User: The target is a bacterial DUF1428 domain-containing protein: MSKYADVYLLPILEKDIPSYKKMATAAGRIFIKNGALKYREYVASDLNTEDVVPFPKVVKLKPGETIIYASVEFKSEAHRNSVMKKVMADPEMAAIMPKDEKPPFDYKRMVYGGFKVLVDI

The starting nanobody is: QVQLQESGGGLVQAGGSLRLSCAASGYTFSIAIMAWYRQAPGKEREFVAAIARSGSTAYADSVKGRFTISRDNAKNTVYLQMNSLKPEDTAVYYCAALRFLGTVPYLYWGQGTQVTVSS

Predicted structure:
């Protein structure tokens, strides 16, 4: 019925963007292979805002960090659940993961949620 | 959190065999994907093999035909059978669990077990 997106904000060190992009590109291909409609990740450009809660405050951004905003789009919430089952069971995901002992981001400051498409133009 | 305990490493002559085990605890072994990685001295850590809960597998080209990954979900244990070992297989072998926070994957690592293959 309604298209559906999983969305996240992730603080990462600016110096880690190239390695993150490499992993995210490969992971995105696995999502698409398993049926996701669209996979997009954005790096912050302008987070200086007035009169609203700014994104840096939401994720407790630290010096030297930036924010990744990302979405994965699906045909419906049911379709998202089906795709996620396939992705979580695809052993090729392990092959593309960063092999560094420490991940390039602090997952405890990540925000994540699922959204139904309200307006689709 | 997940606790991963590797065992079965050691010294073996070239051409020999070794079986590594990794017992998972703390996080239920409903983890969809378990994997083995290795790191030789002075080299980057590299992917070796992965197995999904379904039994579906993936292998690095360098180990295909020689190594077999398997899992026993009832025992929360994953295995790496390593046959026809070569000196080039000498490394610390790490068990890892692939976890997800929403759609974001990340690896949780074990402590590692040393494998040394002598010529």
């Amino acid at each position: 019925m309604s298209k559906y997106a999983d969305v996240y904000l992730l603080p990462i060190l600016e110096k880690d963007i190239p390695s993150y992009k490499k992993m995210a590109t490969a992971a995105g291909r696995i999502f698409i292979k398993n049926g996701a409609l669209k996979y997009r990740e954005y790096v912050a450009s302008d987070l200086n805002t007035e009169d609203v809660v700014p994104f840096p405050k939401v994720v407790k951004l630290k010096p030297g960090e930036t924010i990744i905003y990302a979405s994965v789009e699906f045909k419906s919430e049911a379709h998202r659940n089906s795709v996620m089952k396939k992705v979580m069971a695809d052993p090729e995901m392990a092959a593309i993961m960063p092999k560094d002992e420490k991940p390039p981001f602090d997952y405890k400051r990540m925000v994540y949620g699922g959204f139904k498409v309200l307006v689709d133009i | 959190q997940v606790q991963l305990q590797e065992s079965g490493g050691g010294l073996v002559q070239a051409g020999g065999s070794l079986r590594l085990s990794c017992a998972a605890s703390g996080y239920t072994f409903s983890i969809a994907i378990m994997a083995w990685y290795r790191q030789a001295p002075g080299k980057e850590r590299e992917f070796v093999a992965a197995i999904a809960r379904s039994g579906s597998t993936a292998y690095a080209d360098s180990v295909k035909g020689r190594f077999t990954i398997s899992r026993d979900n009832a025992k929360n244990t994953v295995y790496l059978q390593m046959n026809s070992l070569k000196p080039e297989d000498t490394a610390v072998y790490y068990c890892a669990a692939l976890r997800f926070l929403g759609t974001v994957p990340y690896l949780y690592w074990g402590q590692g077990t040393q494998v040394t293959v002598s010529s």

Where do they meet?

Reply: All structures and binding changes here are computed, and none is confirmed by measurement. Numbering runs sequentially along each chain, not by an antibody scheme.

The binder's CDR3 lies on a largely hydrophobic surface that includes target Y8, F31, M84, V87, M88, M93, M97 and M110. CDR1 and CDR2 cover target M88 to P91, while framework residues meet target A94, A95 and K99.

User: Is predicted binding worse or better with Y106K?

Reply: Better, and this variant becomes the template for further mutations. In CDR3, Y106 only grazes target M97, whereas lysine rests against target Y107. The backbone of binder P105 also gains a hydrogen bond to Y107, while binder I33 loses target D90. The flexible lysine may let the loop settle against the aromatic ring.

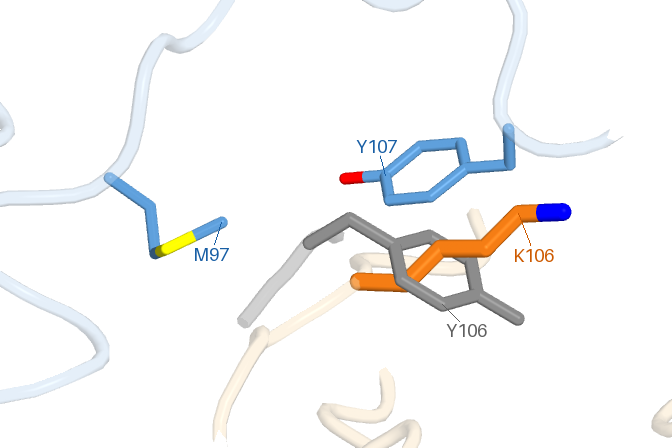
Y106K beside target M97 and Y107, with the old side chain gray, the new one orange and target residues blue. These views use one predicted model apiece and draw its polar contacts as dashes; the text goes by what most predictions agree on, which may be fewer bonds.

User: Which direction does predicted affinity move with A58F?

Reply: Sharply downward. A58 in CDR2 sits against target P91, but phenylalanine finds no lasting contact. Its broad, rigid ring probably fits poorly there.

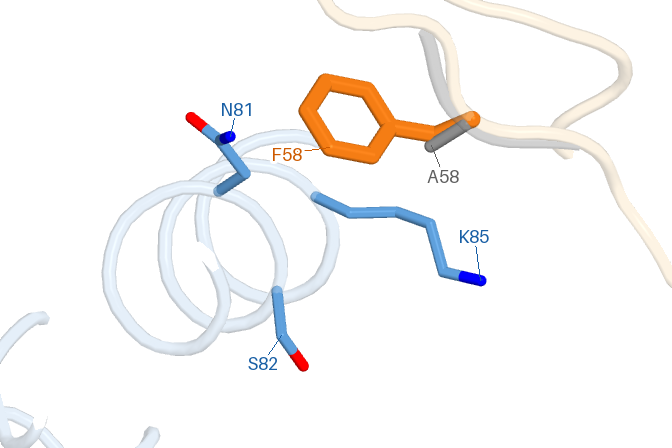
A58F with target N81, S82 and K85, the old binder overlaid on the new pose.

User: Is L101M+V104Y a predicted improvement over the template?

Reply: No, it's a step backward. In CDR3, position 101 loses target Y107. V104 touches target Y8, F105, Y107 and M110, and tyrosine keeps only F105 and M110. A larger ring with a polar tip may suit this patch less well, but either mutation could be responsible.

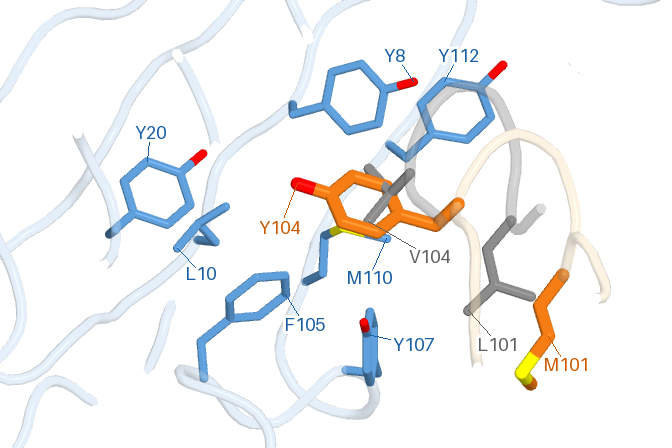
L101M+V104Y among target Y8, F105, Y107 and M110.

User: Does F100L improve modelled binding, or is it a liability?

Reply: It's a serious liability. F100 in CDR3 nestles among target M84, V87, M88 and M93, and with leucine the binder cannot be placed reliably. Methionines pack well against aromatic rings, so a smaller aliphatic group may be an inadequate substitute.

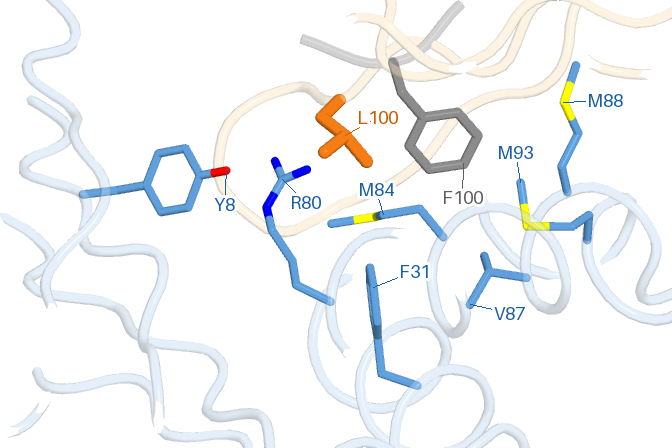
F100L near target M84, V87, M88 and M93.

User: Is binding expected to be worse or better with F100R?

Reply: Far worse. Of the phenylalanine's partners, arginine retains only target M88. Contacts shift elsewhere too: binder A32, A52 and L101 lose partners, while A58, T103 and P105 gain some. The cost of burying a charge among hydrophobic residues plausibly displaces the binder.

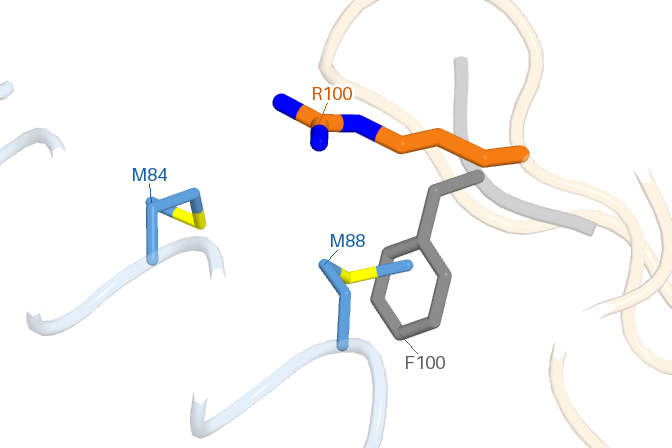
F100R with target M84 and M88, the old binder overlaid on the new pose.

User: Which way does computed affinity go with A58D?

Reply: Steeply down. Alanine's contact with target P91 gives way to an uncertain binding arrangement. Repulsion from nearby target E92 is a possible cause.

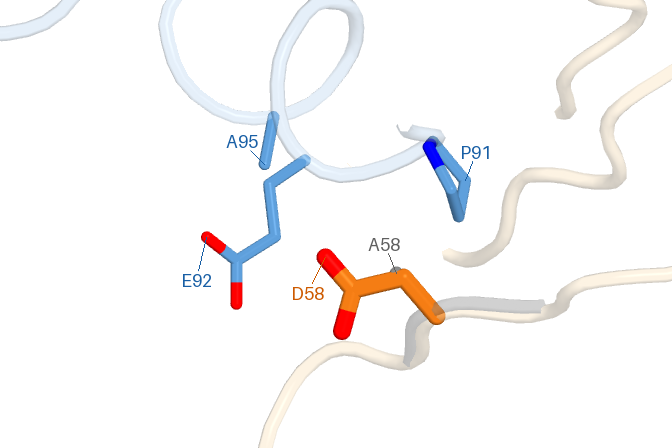
A58D overlaid on the earlier design's pose, with target P91, E92 and A95.

User: Is A35R+G102P predicted to improve on the template?

Reply: No, it's a large step backward. A35 in CDR1 lightly brushes target A94, and G102 in CDR3 brushes target M84 and Y112. The variant has no dependable placement. Arginine might crowd the interface or proline might distort the loop, and their effects cannot be separated.

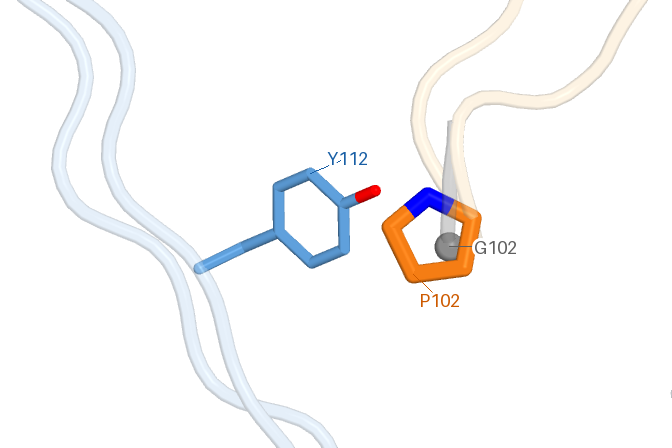
G102P overlaid on the earlier design's pose, with target Y112.

User: Does T57M help predicted binding, or hurt it?

Reply: Neither; it's about neutral, so the template keeps T57. Both side chains at this CDR2 position only skim target P91, and the extra length adds no packing.

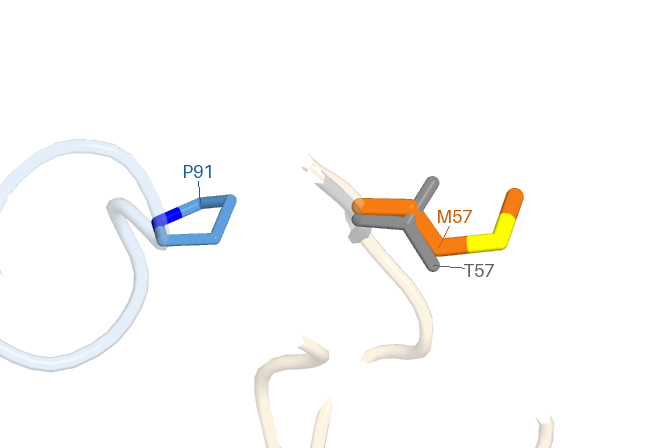
T57M beside target P91.

User: Is modelled binding worse or better with S54T?

Reply: Better, and S54T joins Y106K in the template. Serine in CDR2 hardly reaches target A89, while threonine sits against it. The added methyl group probably supplies a small hydrophobic contact without sacrificing the hydroxyl.

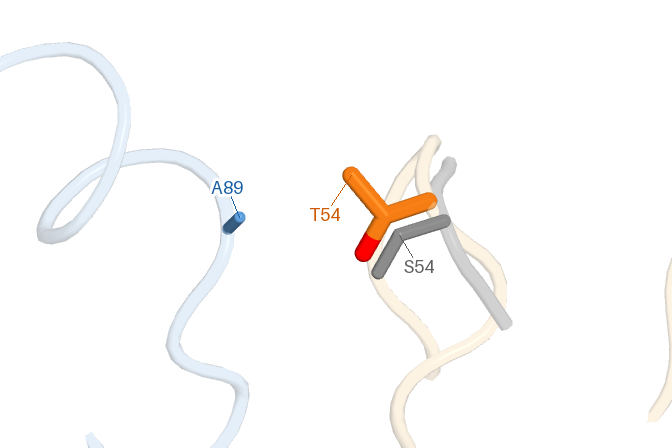
S54T beside target A89.

User: Which direction does predicted affinity take with A50W+G102W?

Reply: Far downward. A50 in CDR2 rests on target P91, and binder G102 lies at the edge of target M84 and Y112. With both tryptophans, no convincing complex emerges. Crowding is a likely cause, at either position or both.

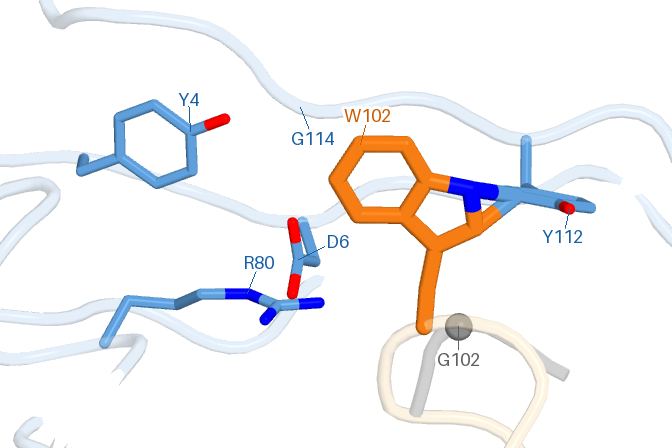
G102W near target D6, R80 and Y112.

User: Is T103P an improvement in computed binding?

Reply: No, it's roughly on par, and T103 stays. This CDR3 threonine touches target D6, F31 and M84. Proline keeps F31 and trades the others for target Y8 and Y112, apparently an even exchange.

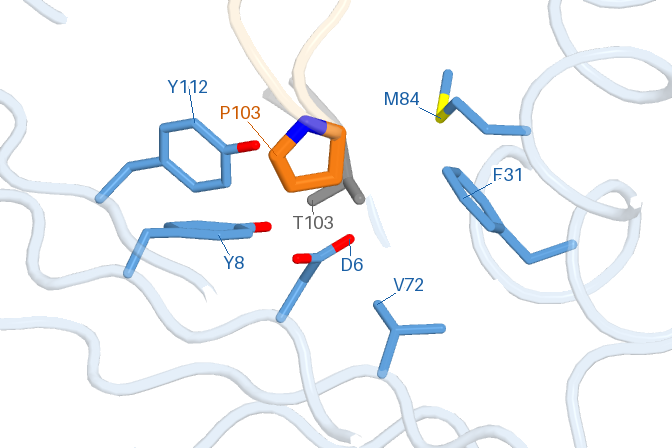
T103P among target D6, Y8, F31, M84 and Y112.

User: Is P105E expected to improve binding, or be a liability?

Reply: It's a major liability. P105 in CDR3 lies against target M93 and M97. Glutamate keeps M97 and the backbone hydrogen bond to target Y107, but loses M93. A charge probably suits these nonpolar surroundings poorly, and the loop may also miss proline's rigidity.

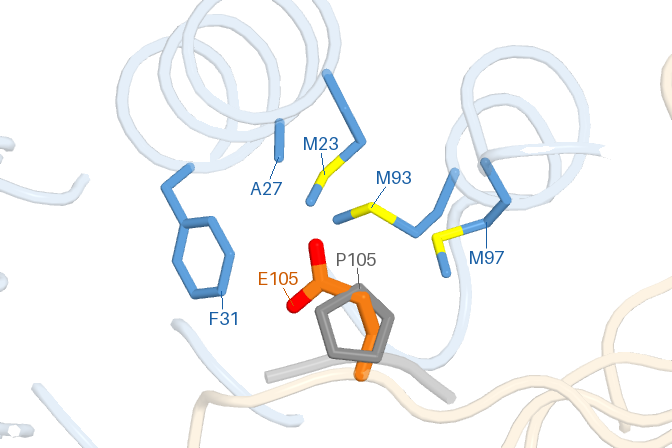
P105E near target M23, M93 and M97.

User: Is predicted binding worse or better with A32F+G102P?

Reply: Much worse. Position 32 in CDR1 touches target M88 either way, and proline at 102 turns a glancing contact with target Y112 into a firm one. However, binder T54 loses target A89 and binder L101 loses target Y107. Both variants containing G102P fare badly, which casts suspicion on it, though neither isolates it.

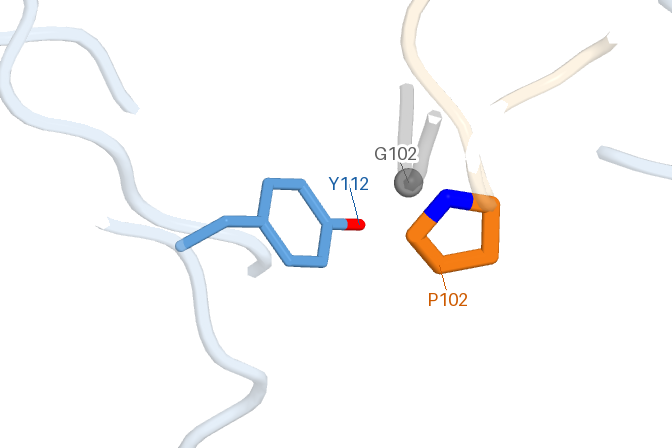
G102P beside target Y112.

User: Where does modelled affinity move with A58K+V104L?

Reply: Upward, and both mutations enter the template. K58 keeps target P91 and reaches E92 and A95. L104 keeps valine's partners and adds target L10, although binder T103 loses target M84.

Leucine may fill the hydrophobic patch more fully. Lysine is flexible and positive beside acidic E92, which could distinguish it from phenylalanine and aspartate at 58. Neither mutation can be credited alone.

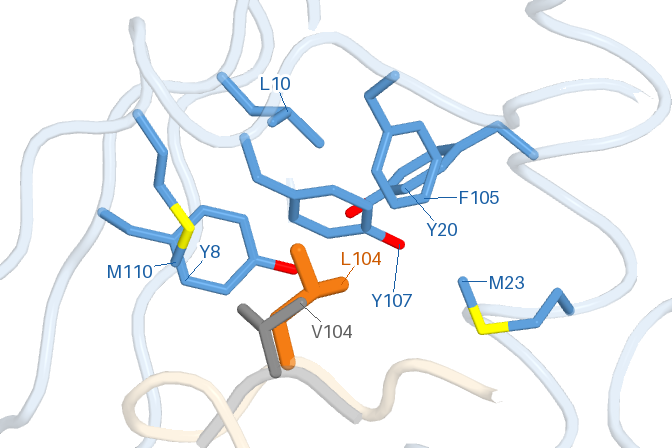
V104L among target Y8, L10, F105, Y107 and M110.

User: Is T103I a predicted improvement over this template?

Reply: No, it's about level, and is not kept. Isoleucine retains target D6, F31 and V72 and adds Y8 and M84, but binder L104 loses target L10. The gain at one position may be offset next door.

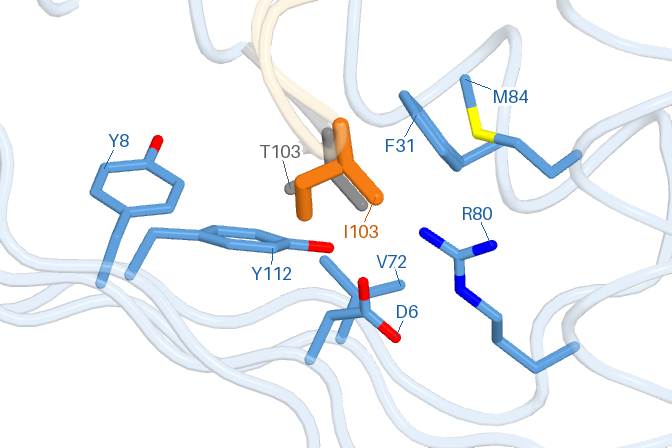
T103I among target D6, Y8, F31, V72 and M84.

User: Does P105F improve computed binding, or is it a liability?

Reply: It's a severe liability. Phenylalanine keeps target M93 and M97, adds M23 and A27, and makes a backbone hydrogen bond to target Y107. Binder I33 and T103 gain contacts too, though T103 loses target V72 and L104 loses target L10. These contacts don't explain so large a drop. Together with P105E, it suggests that proline's constraint on the loop matters.

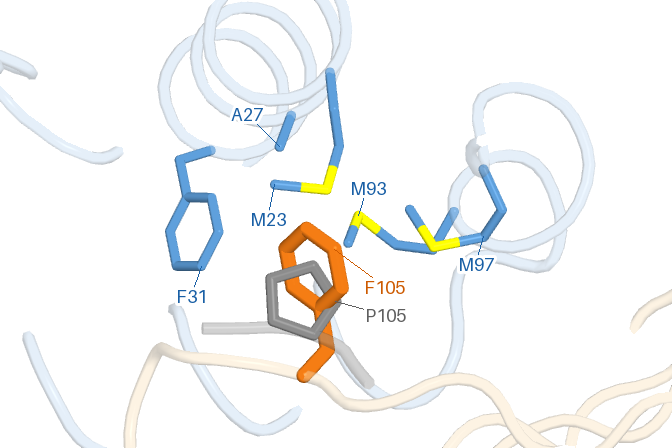
P105F near target M23, A27, M93 and M97.

User: Is binding predicted to be worse or better with F100W+G102I?

Reply: Worse. Tryptophan gives up target M84 and gains A27 and F31, while isoleucine settles on target M110 and Y112, where glycine makes little contact. Binder Y37 and P105 gain contacts, but K58 loses target E92, L98 loses target M97 and T103 loses target D6. Added bulk from either mutation may pull these residues away from their partners.

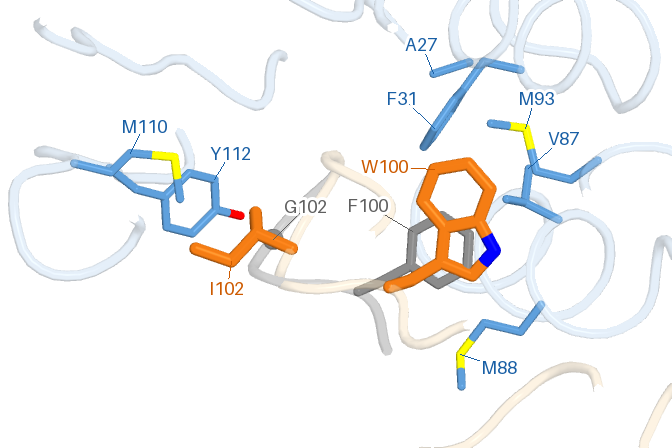
F100W+G102I with target A27, F31, M88, M93, M110 and Y112.

User: Which design comes out best overall?

Reply: S54T+A58K+V104L+Y106K, which has a confidently modelled interface and is predicted to bind far better than the starting nanobody. Its sequence is: QVQLQESGGGLVQAGGSLRLSCAASGYTFSIAIMAWYRQAPGKEREFVAAIARTGSTKYADSVKGRFTISRDNAKNTVYLQMNSLKPEDTAVYYCAALRFLGTLPKLYWGQGTQVTVSS

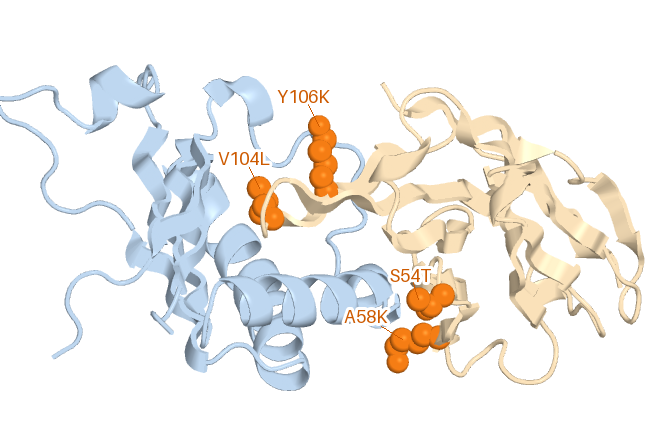
The final complex, with the target pale blue, the binder pale orange and the side chains of S54T+A58K+V104L+Y106K as orange spheres.

User: What does this target want from a binder?

Reply: The predictions favor a hydrophobic CDR3 of a particular shape: phenylalanine at 100 among target M84, V87, M88 and M93, proline at 105 against target M93 and M97, and aliphatic residues at 101 and 104 near target Y107 and M110. They also favor lysine at 106 against target Y107 and threonine at 54 against target A89. Lysine at 58 and leucine at 104 are supported as a pair.

The framework contributes contacts as well, though no variant tests them: binder Y37 hydrogen-bonds to the backbone of target A94, and binder R45 forms a salt bridge with target E101. Binder positions 57 and 103 tolerate the substitutions tried, without clear benefit.

The predictions argue against leucine or arginine at 100, glutamate or phenylalanine at 105, and phenylalanine or aspartate at 58. They also lean toward keeping A32, A35, A50 and G102 small, although that evidence comes only from paired mutations. Extra contacts are no guarantee of better predicted binding, especially when they come at the expense of existing ones.